# Designing a minibinder against a Trm112 family protein

The target was a Trm112 family protein from Planctomycetota, or possibly one domain of it.

Target sequence: MLDATLLNLLACPETKQSLRVASQVLVDAVNAAIERGELVNRASRKVERPVETLLIREDNEIAYPVWDDIPTLLIDEGIYIGRFVNQLSKSDRSS

Starting binder, 86 residues: SISPENEQRIILKGKFNESNLPILKSYAMKIIKQKAKKDKDIEEPDKDPDYFYDKKKGELIVRYKILKKGKIIPKQIIFEFPYKNQ

Predicted starting complex, target first:
């Protein structure tokens, strides 16, 4: 489980915006796209491993993957989440 | 000196607080272990990195080494603490 103290310290490496943990609905939608081979990150590299969770940037445009309780806070590893807008809850959007 | 490919910067919020050092050390060790796990050519990850806070730059510098194909390669993680708008 990602430590809440660590989460509160982290910021987007590109914009310095705050980050929050994604809902399970969004994680499941992203992982379904990963399983189908449909998801690329900002480096145009295919995301092949299902994420344990995502850290959503405050503006709801980018999320960063978490594997093994480790946030991957690299600009190129960011995932555009606009295609999953129907899976964002209102709490996901208001961050 | 460390080449850019051997450095990872992590942007943090607020000022460095020594009470957060244990969680940042734990995070750094997880990153080091994850990188070693993903690269089969890494033979031995560092288990005892050096931690140095550069107060002038607002950076916590984590210096470590890896053993890759018989070579010792210096690497670092920098936790960057912006001052004026954080």
């Amino acid at each position: 489980m990602l430590d809440a103290t660590l989460l509160n310290l982290l910021a987007c490496p590109e914009t310095k915006q705050s980050l929050r943990v994604a809902s399970q609905v969004l994680v499941d939608a992203v992982n379904a796209a990963i399983e189908r081979g449909e998801l690329v990150n900002r480096a145009s590299r295919k995301v092949e491993r299902p994420v344990e969770t995502l850290l959503i940037r405050e503006d709801n445009e980018i999320a960063y993957p978490v594997w093994d309780d480790i946030p991957t806070l690299l600009i190129d590893e960011g995932i555009y989440i606009g295609r999953f807008v129907n899976q964002l809850s209102k709490s996901d959007r208001s961050s | 000196s460390i080449s850019p490919e051997n450095e990872q910067r992590i942007i943090l919020k607020g000022k460095f607080n020594e009470s957060n050092l244990p969680i940042l050390k734990s995070y750094a060790m997880k990153i080091i272990k994850q990188k070693a796990k993903k690269d089969k050519d890494i033979e031995e990850p560092d288990k005892d990195p050096d931690y140095f806070y550069d107060k002038k730059k607002g950076e916590l510098i984590v210096r470590y080494k890896i053993l890759k194909k018989g070579k010792i390669i210096p690497k670092q993680i920098i936790f960057e603490f912006p001052y004026k708008n954080q």

The target's site included the helical residues T5, L6, L9 and E77, a loop running from L10 to S18, and a second loop from W67 to L74. All structures and effects on binding described here came from prediction, not from laboratory tests. Each step was compared with the reference, the best design up to that point. Substitutions were always in the binder, and target residues are labelled as such.

## Step 1: K to L at position 13, I to W at position 23

This pair was predicted to weaken binding greatly. In a binder loop, K13 had hydrogen-bonded to target S18 and the backbone of target N8; leucine kept only the main-chain bond to target L9. On the first helix, the bulkier W23 touched target L2 instead of D3, and Y27 lost contact with target L6.

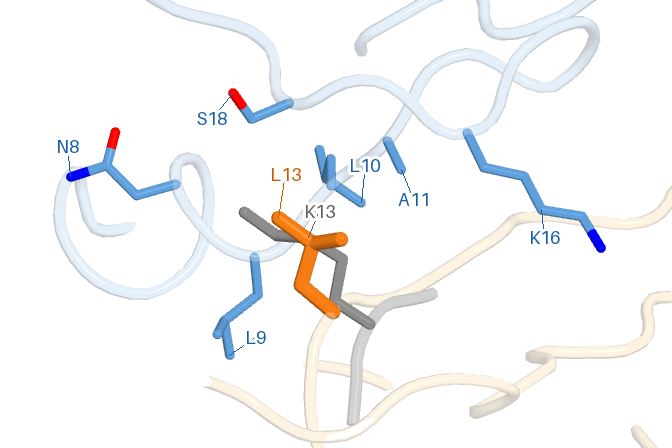
K to L at position 13 near target N8, L9 and S18, with the old side chain gray, the new one orange and target residues blue. Here and below, any dashes link polar atoms that lie close in one sampled model; the text goes by what most predictions agree on, which may be fewer bonds.

## Step 2: L to N at position 12, K to P at position 13

Predicted affinity decreased sharply. N12, on the first strand, gained a hydrogen bond to the backbone of target L9, but P13 lost all of lysine's hydrogen bonds. Proline has no backbone NH to donate, which may have contributed.

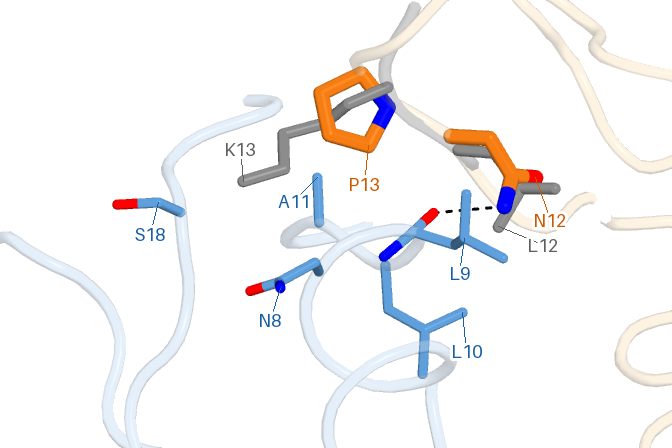
K to P at position 13 and L to N at position 12, beside target L9, L10 and S18.

## Step 3: L to V at position 12, N to K at position 20

Together these were predicted to strengthen binding, and the design became the reference. V12 and the helical K20 both rested against target L9, while I11 gained packing with target A11, and I23 with target T5. Valine's preference for strands may have helped, though neither substitution was isolated.

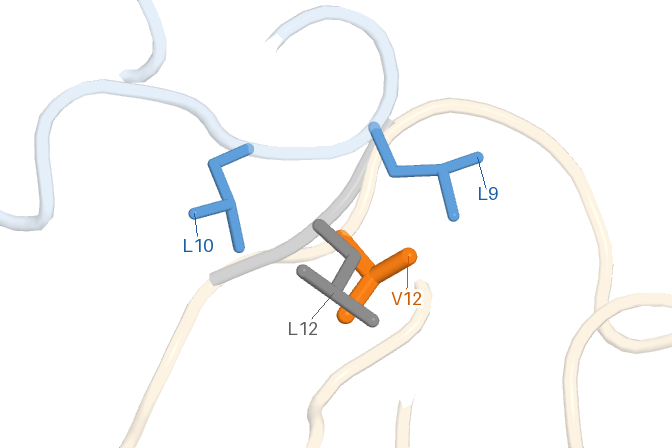
L to V at position 12, beside target L9 and L10.

## Step 4: K to H at position 20, K to R at position 38

Predicted affinity hardly moved, so the reference stayed. H20 still lay against target L9. Farther along the helix, K38 had grazed target W67, whereas R38 formed a salt bridge with target E77, without a net benefit.

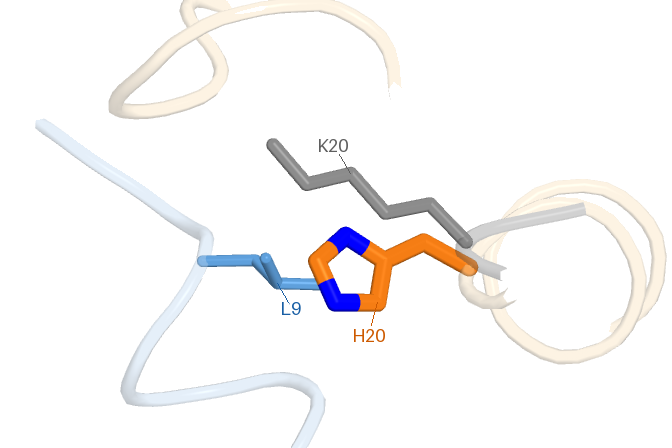
K to H at position 20, beside target L9.

## Step 5: K to E at position 35, D to I at position 50

The pair was predicted to be harmless but brought no gain. Neither position, on the first helix and second strand respectively, touched the target consistently before or after.

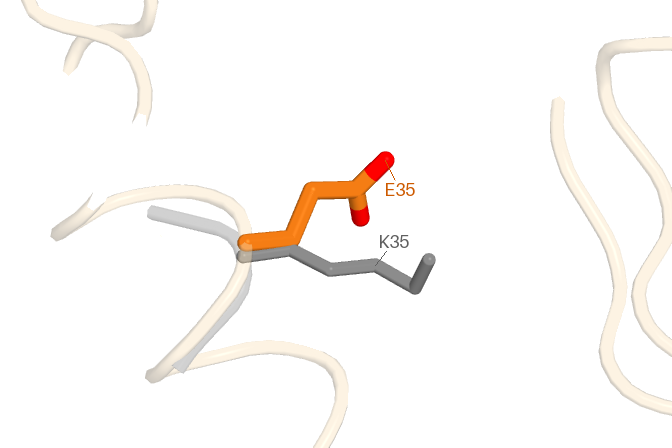
K to E at position 35, with no target residue near enough to draw.

## Step 6: K to R at position 37, P to V at position 45

These substitutions left predicted binding about the same and were not kept. On the helix, R37 gained a salt bridge with target D68, perhaps too exposed to add much. Loop position 45 still made no steady contact.

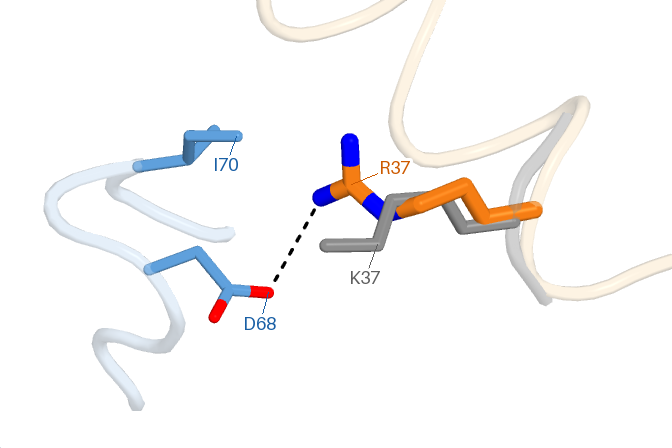
K to R at position 37, near target D68 and I70.

## Step 7: I to A at position 10, V to I at position 12

Predicted affinity decreased. Alanine removed the light contacts of I10 with target L10 and L73, and I12 only brushed target L9 and L10, where valine had packed against L9. The strand probably fitted this hydrophobic patch less well.

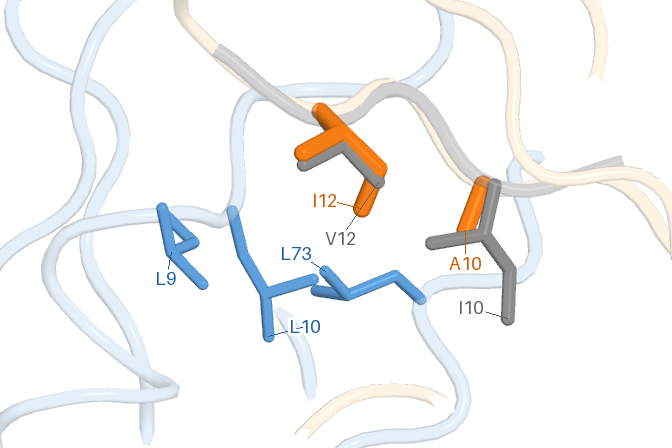
V to I at position 12 and I to A at position 10, near target L9, L10 and L73.

## Step 8: I to A at position 11, L to A at position 24

Trimming both side chains was predicted to be harmless, and the reference stood. Position 11 kept its main-chain hydrogen bond with target A11 and its contact with target K16, suggesting that bulk was dispensable there. Helical position 24 remained peripheral.

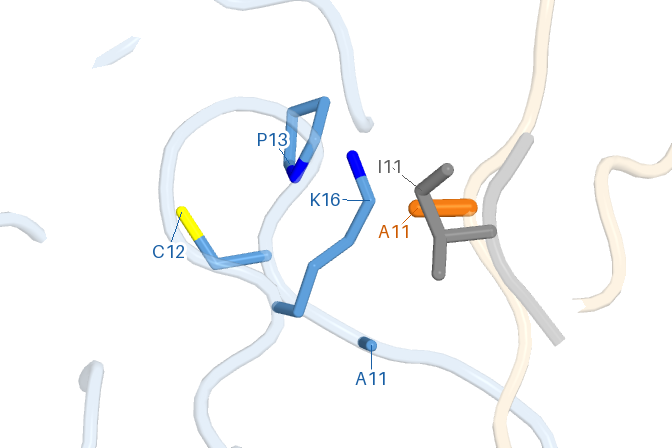
I to A at position 11, near target A11 and K16.

## Step 9: I to M at position 11, I to N at position 23

This combination was predicted to be very harmful. M11 preserved isoleucine's contacts, but N23 lost target D3 and L6, touching T5 and L9 instead. A polar amide plausibly suited this leucine-rich helix poorly.

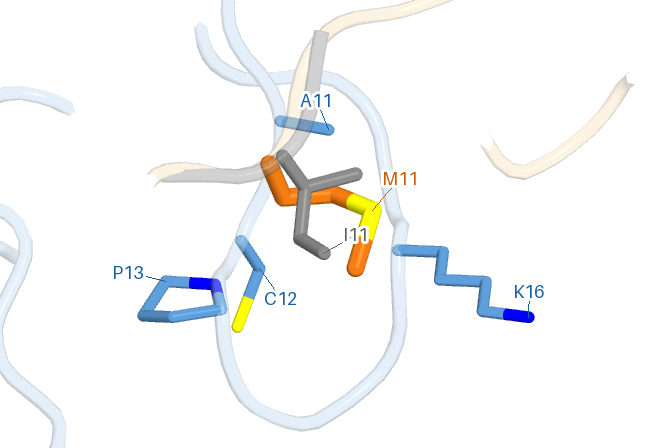
I to M at position 11, near target A11 and K16.

## Step 10: K to S at position 13, R to K at position 63

The step was predicted to weaken binding. S13 kept the main-chain bond to target L9 but seemed too short to bond with target N8 and S18. Position 63, on the third strand, had no steady contact, making serine the likelier cause.

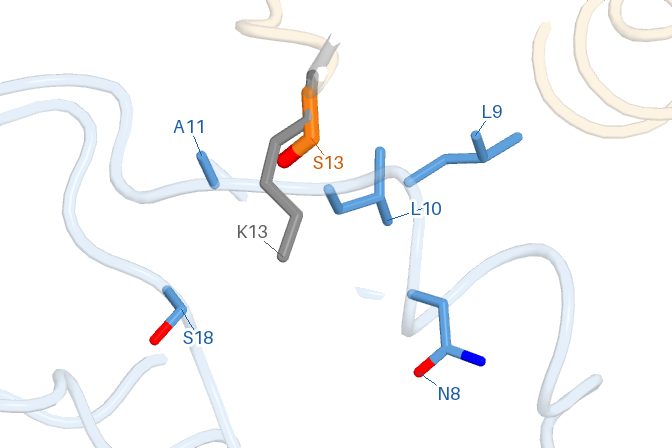
K to S at position 13, near target N8, L9 and S18.

## Step 11: K to Q at position 13, Y to D at position 27

Predicted affinity fell steeply. The complex could not be placed reliably, so its contacts were unknown. In the reference, the helical Y27 had covered target L6, L10 and P71, a nonpolar surface ill suited to aspartate.

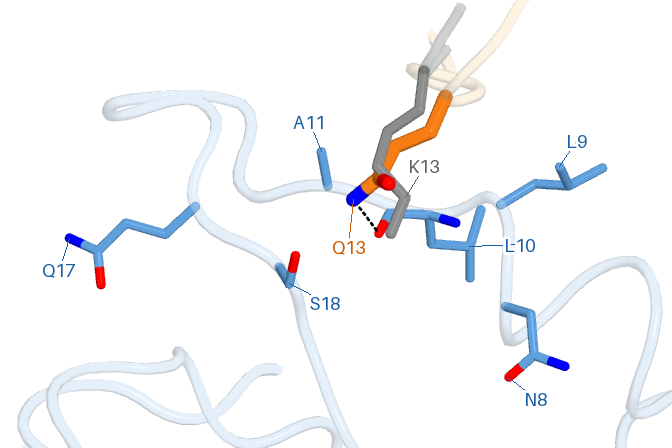
K to Q at position 13, near target N8, L9 and S18.

## Step 12: K to T at position 30, P to R at position 82

A large decrease in predicted affinity followed. T30, on the helix, still touched target I70, as lysine had. In a binder loop, R82 kept proline's contact with target K16 but brought two positive charges together, a plausible penalty.

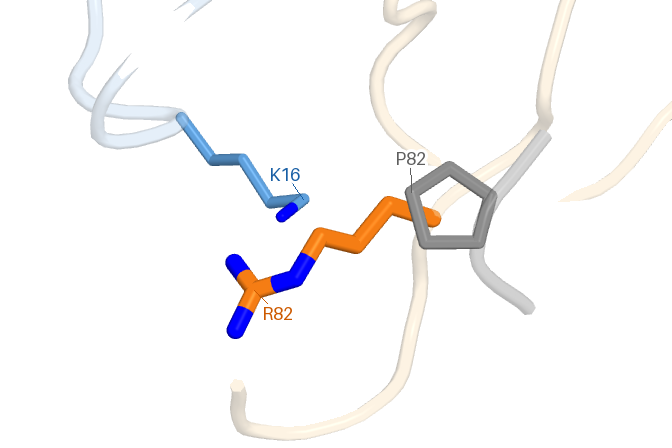
P to R at position 82, beside target K16.

## Step 13: Q to E at position 8, L to A at position 24

These were predicted to weaken binding severely, leaving no dependable model of the complex. Q8, on the first strand, had lain against target L74. Since A24 was tolerated in step 8, a charge beside that leucine was the stronger suspect.

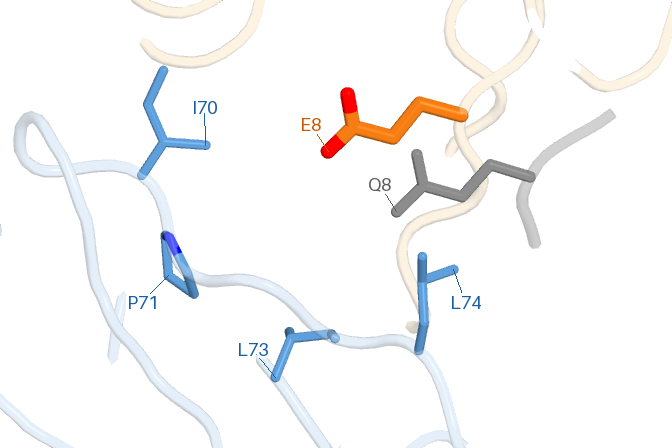
Q to E at position 8, near target L73 and L74.

## Step 14: I to L at position 11, K to S at position 37

The pair was predicted to be harmful. The binder's L11 still touched target A11 and K16 but lost the main-chain hydrogen bond, possibly loosening the strand. P82 also lost contact with target K16, while position 37 made no steady contact either way.

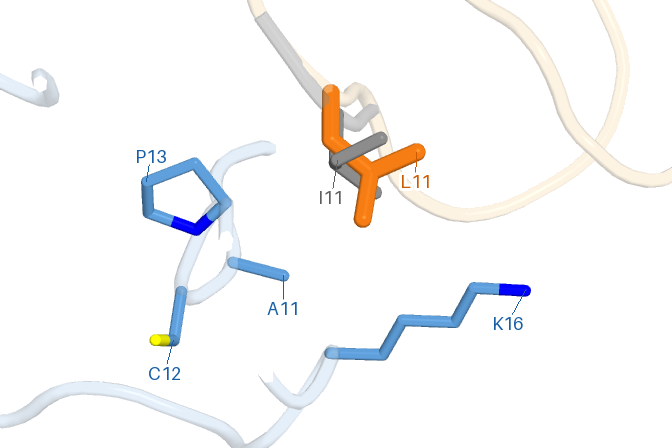
I to L at position 11, near target A11 and K16.

## Step 15: I to T at position 11, Y to L at position 27

Predicted affinity went down. T11 added a hydrogen bond to target K16, and Q34 one to target D68. However, L27 reached only target L6, giving up L10, P71 and tyrosine's hydrogen bond to the P71 backbone, losses that probably outweighed the gains.

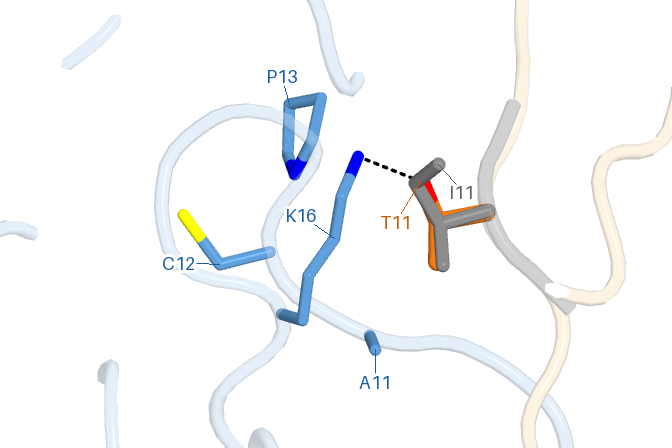
I to T at position 11, near target A11 and K16.

## Step 16: Y to F at position 27, K to Y at position 37

This step, too, was predicted to weaken binding. F27 retained the packing with target L6, L10 and P71 but lacked the hydroxyl to bond with the P71 backbone. As Y37 made no steady contact, the missing hydroxyl was the likelier explanation.

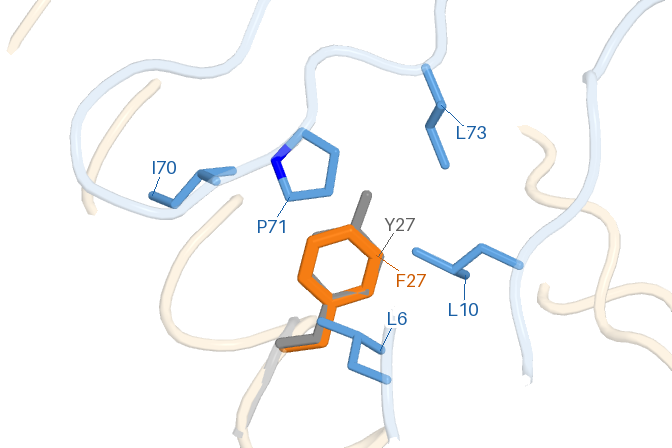
Y to F at position 27, near target L6, L10 and P71.

## Step 17: K to M at position 13, Y to H at position 27

The two were predicted to be highly harmful. M13 approached lysine's length but lost the hydrogen bonds to target N8 and S18. H27 touched only target L6, and Q8 lost contact with target L74.

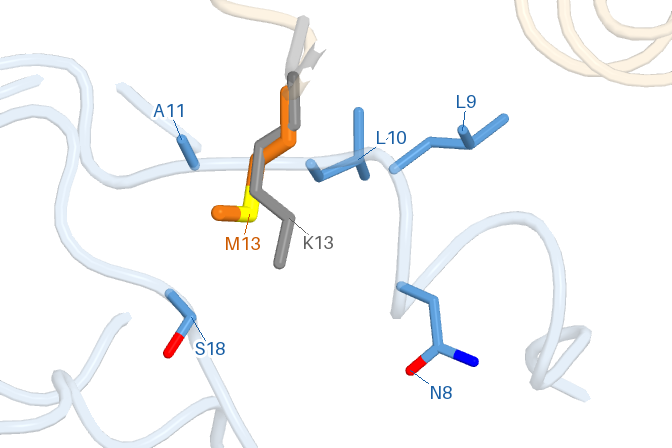
K to M at position 13, near target N8, L9 and S18.

## Step 18: Q to S at position 8, I to A at position 11

Binding was predicted to weaken. S8 no longer reached target L74, and P82 lost contact with target K16. Alanine at position 11 kept its contacts and had been tolerated in step 8, which pointed toward serine.

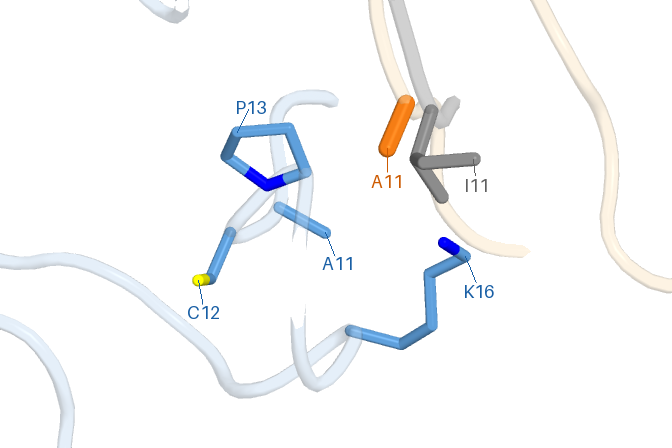
I to A at position 11, near target A11 and K16.

## Step 19: K to R at position 38, P to L at position 82

Predicted affinity increased, making this the new reference. R38 again formed a salt bridge with target E77, and L82 packed against target K16, probably along its nonpolar stem. R38 had brought no gain alongside H20 in step 4, so leucine may have mattered, but neither was tested alone.

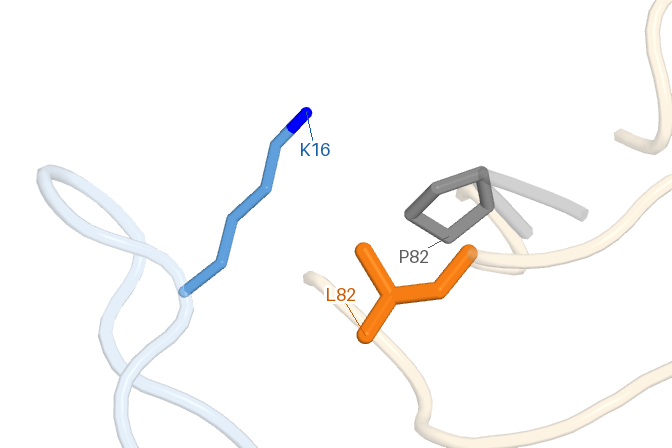
P to L at position 82, beside target K16.

## The resulting design

The best design came from step 19 and carried V12, K20, R38 and L82. It was predicted to bind more strongly than the start, with a confidently modelled interface.

Final sequence: SISPENEQRIIVKGKFNESKLPILKSYAMKIIKQKAKRDKDIEEPDKDPDYFYDKKKGELIVRYKILKKGKIIPKQIIFEFLYKNQ

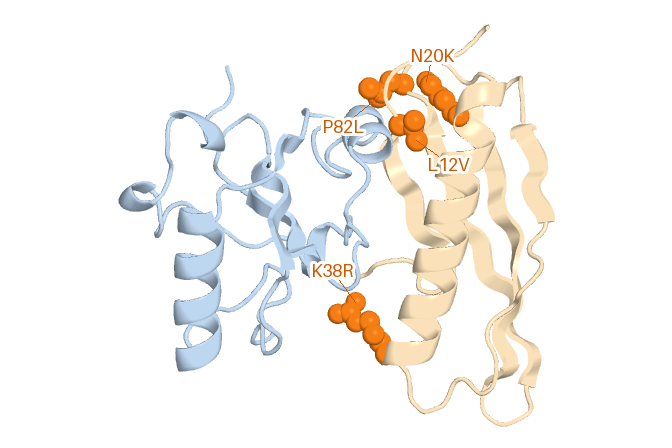
The final complex, with the target pale blue, the binder pale orange and side chains that differ from the start as orange spheres.

## What this target wants from a binder

The predictions favored main-chain hydrogen bonds from binder positions 11 and 13 to target A11 and L9, with a compact valine between them. They favored lysine at 13, long and able to hydrogen-bond to target S18, and tyrosine at 27, covering target L6, L10 and P71 while bonding to the P71 backbone. Every design replacing either residue had lower predicted affinity, though always with a second substitution.

Around this core, the predictions favored isoleucine at 23 against the target's first helix and a neutral glutamine at 8 reaching target L74. K20 lay against target L9, K30 and Q34 covered target I70, and R38 with L82 served target E77 and K16. The features to avoid appeared to be positive charge at 82, acids at 8 or 27, leucine at 11, and a bulky or polar residue at 23. Added salt bridges at the rim did not reliably strengthen predicted binding.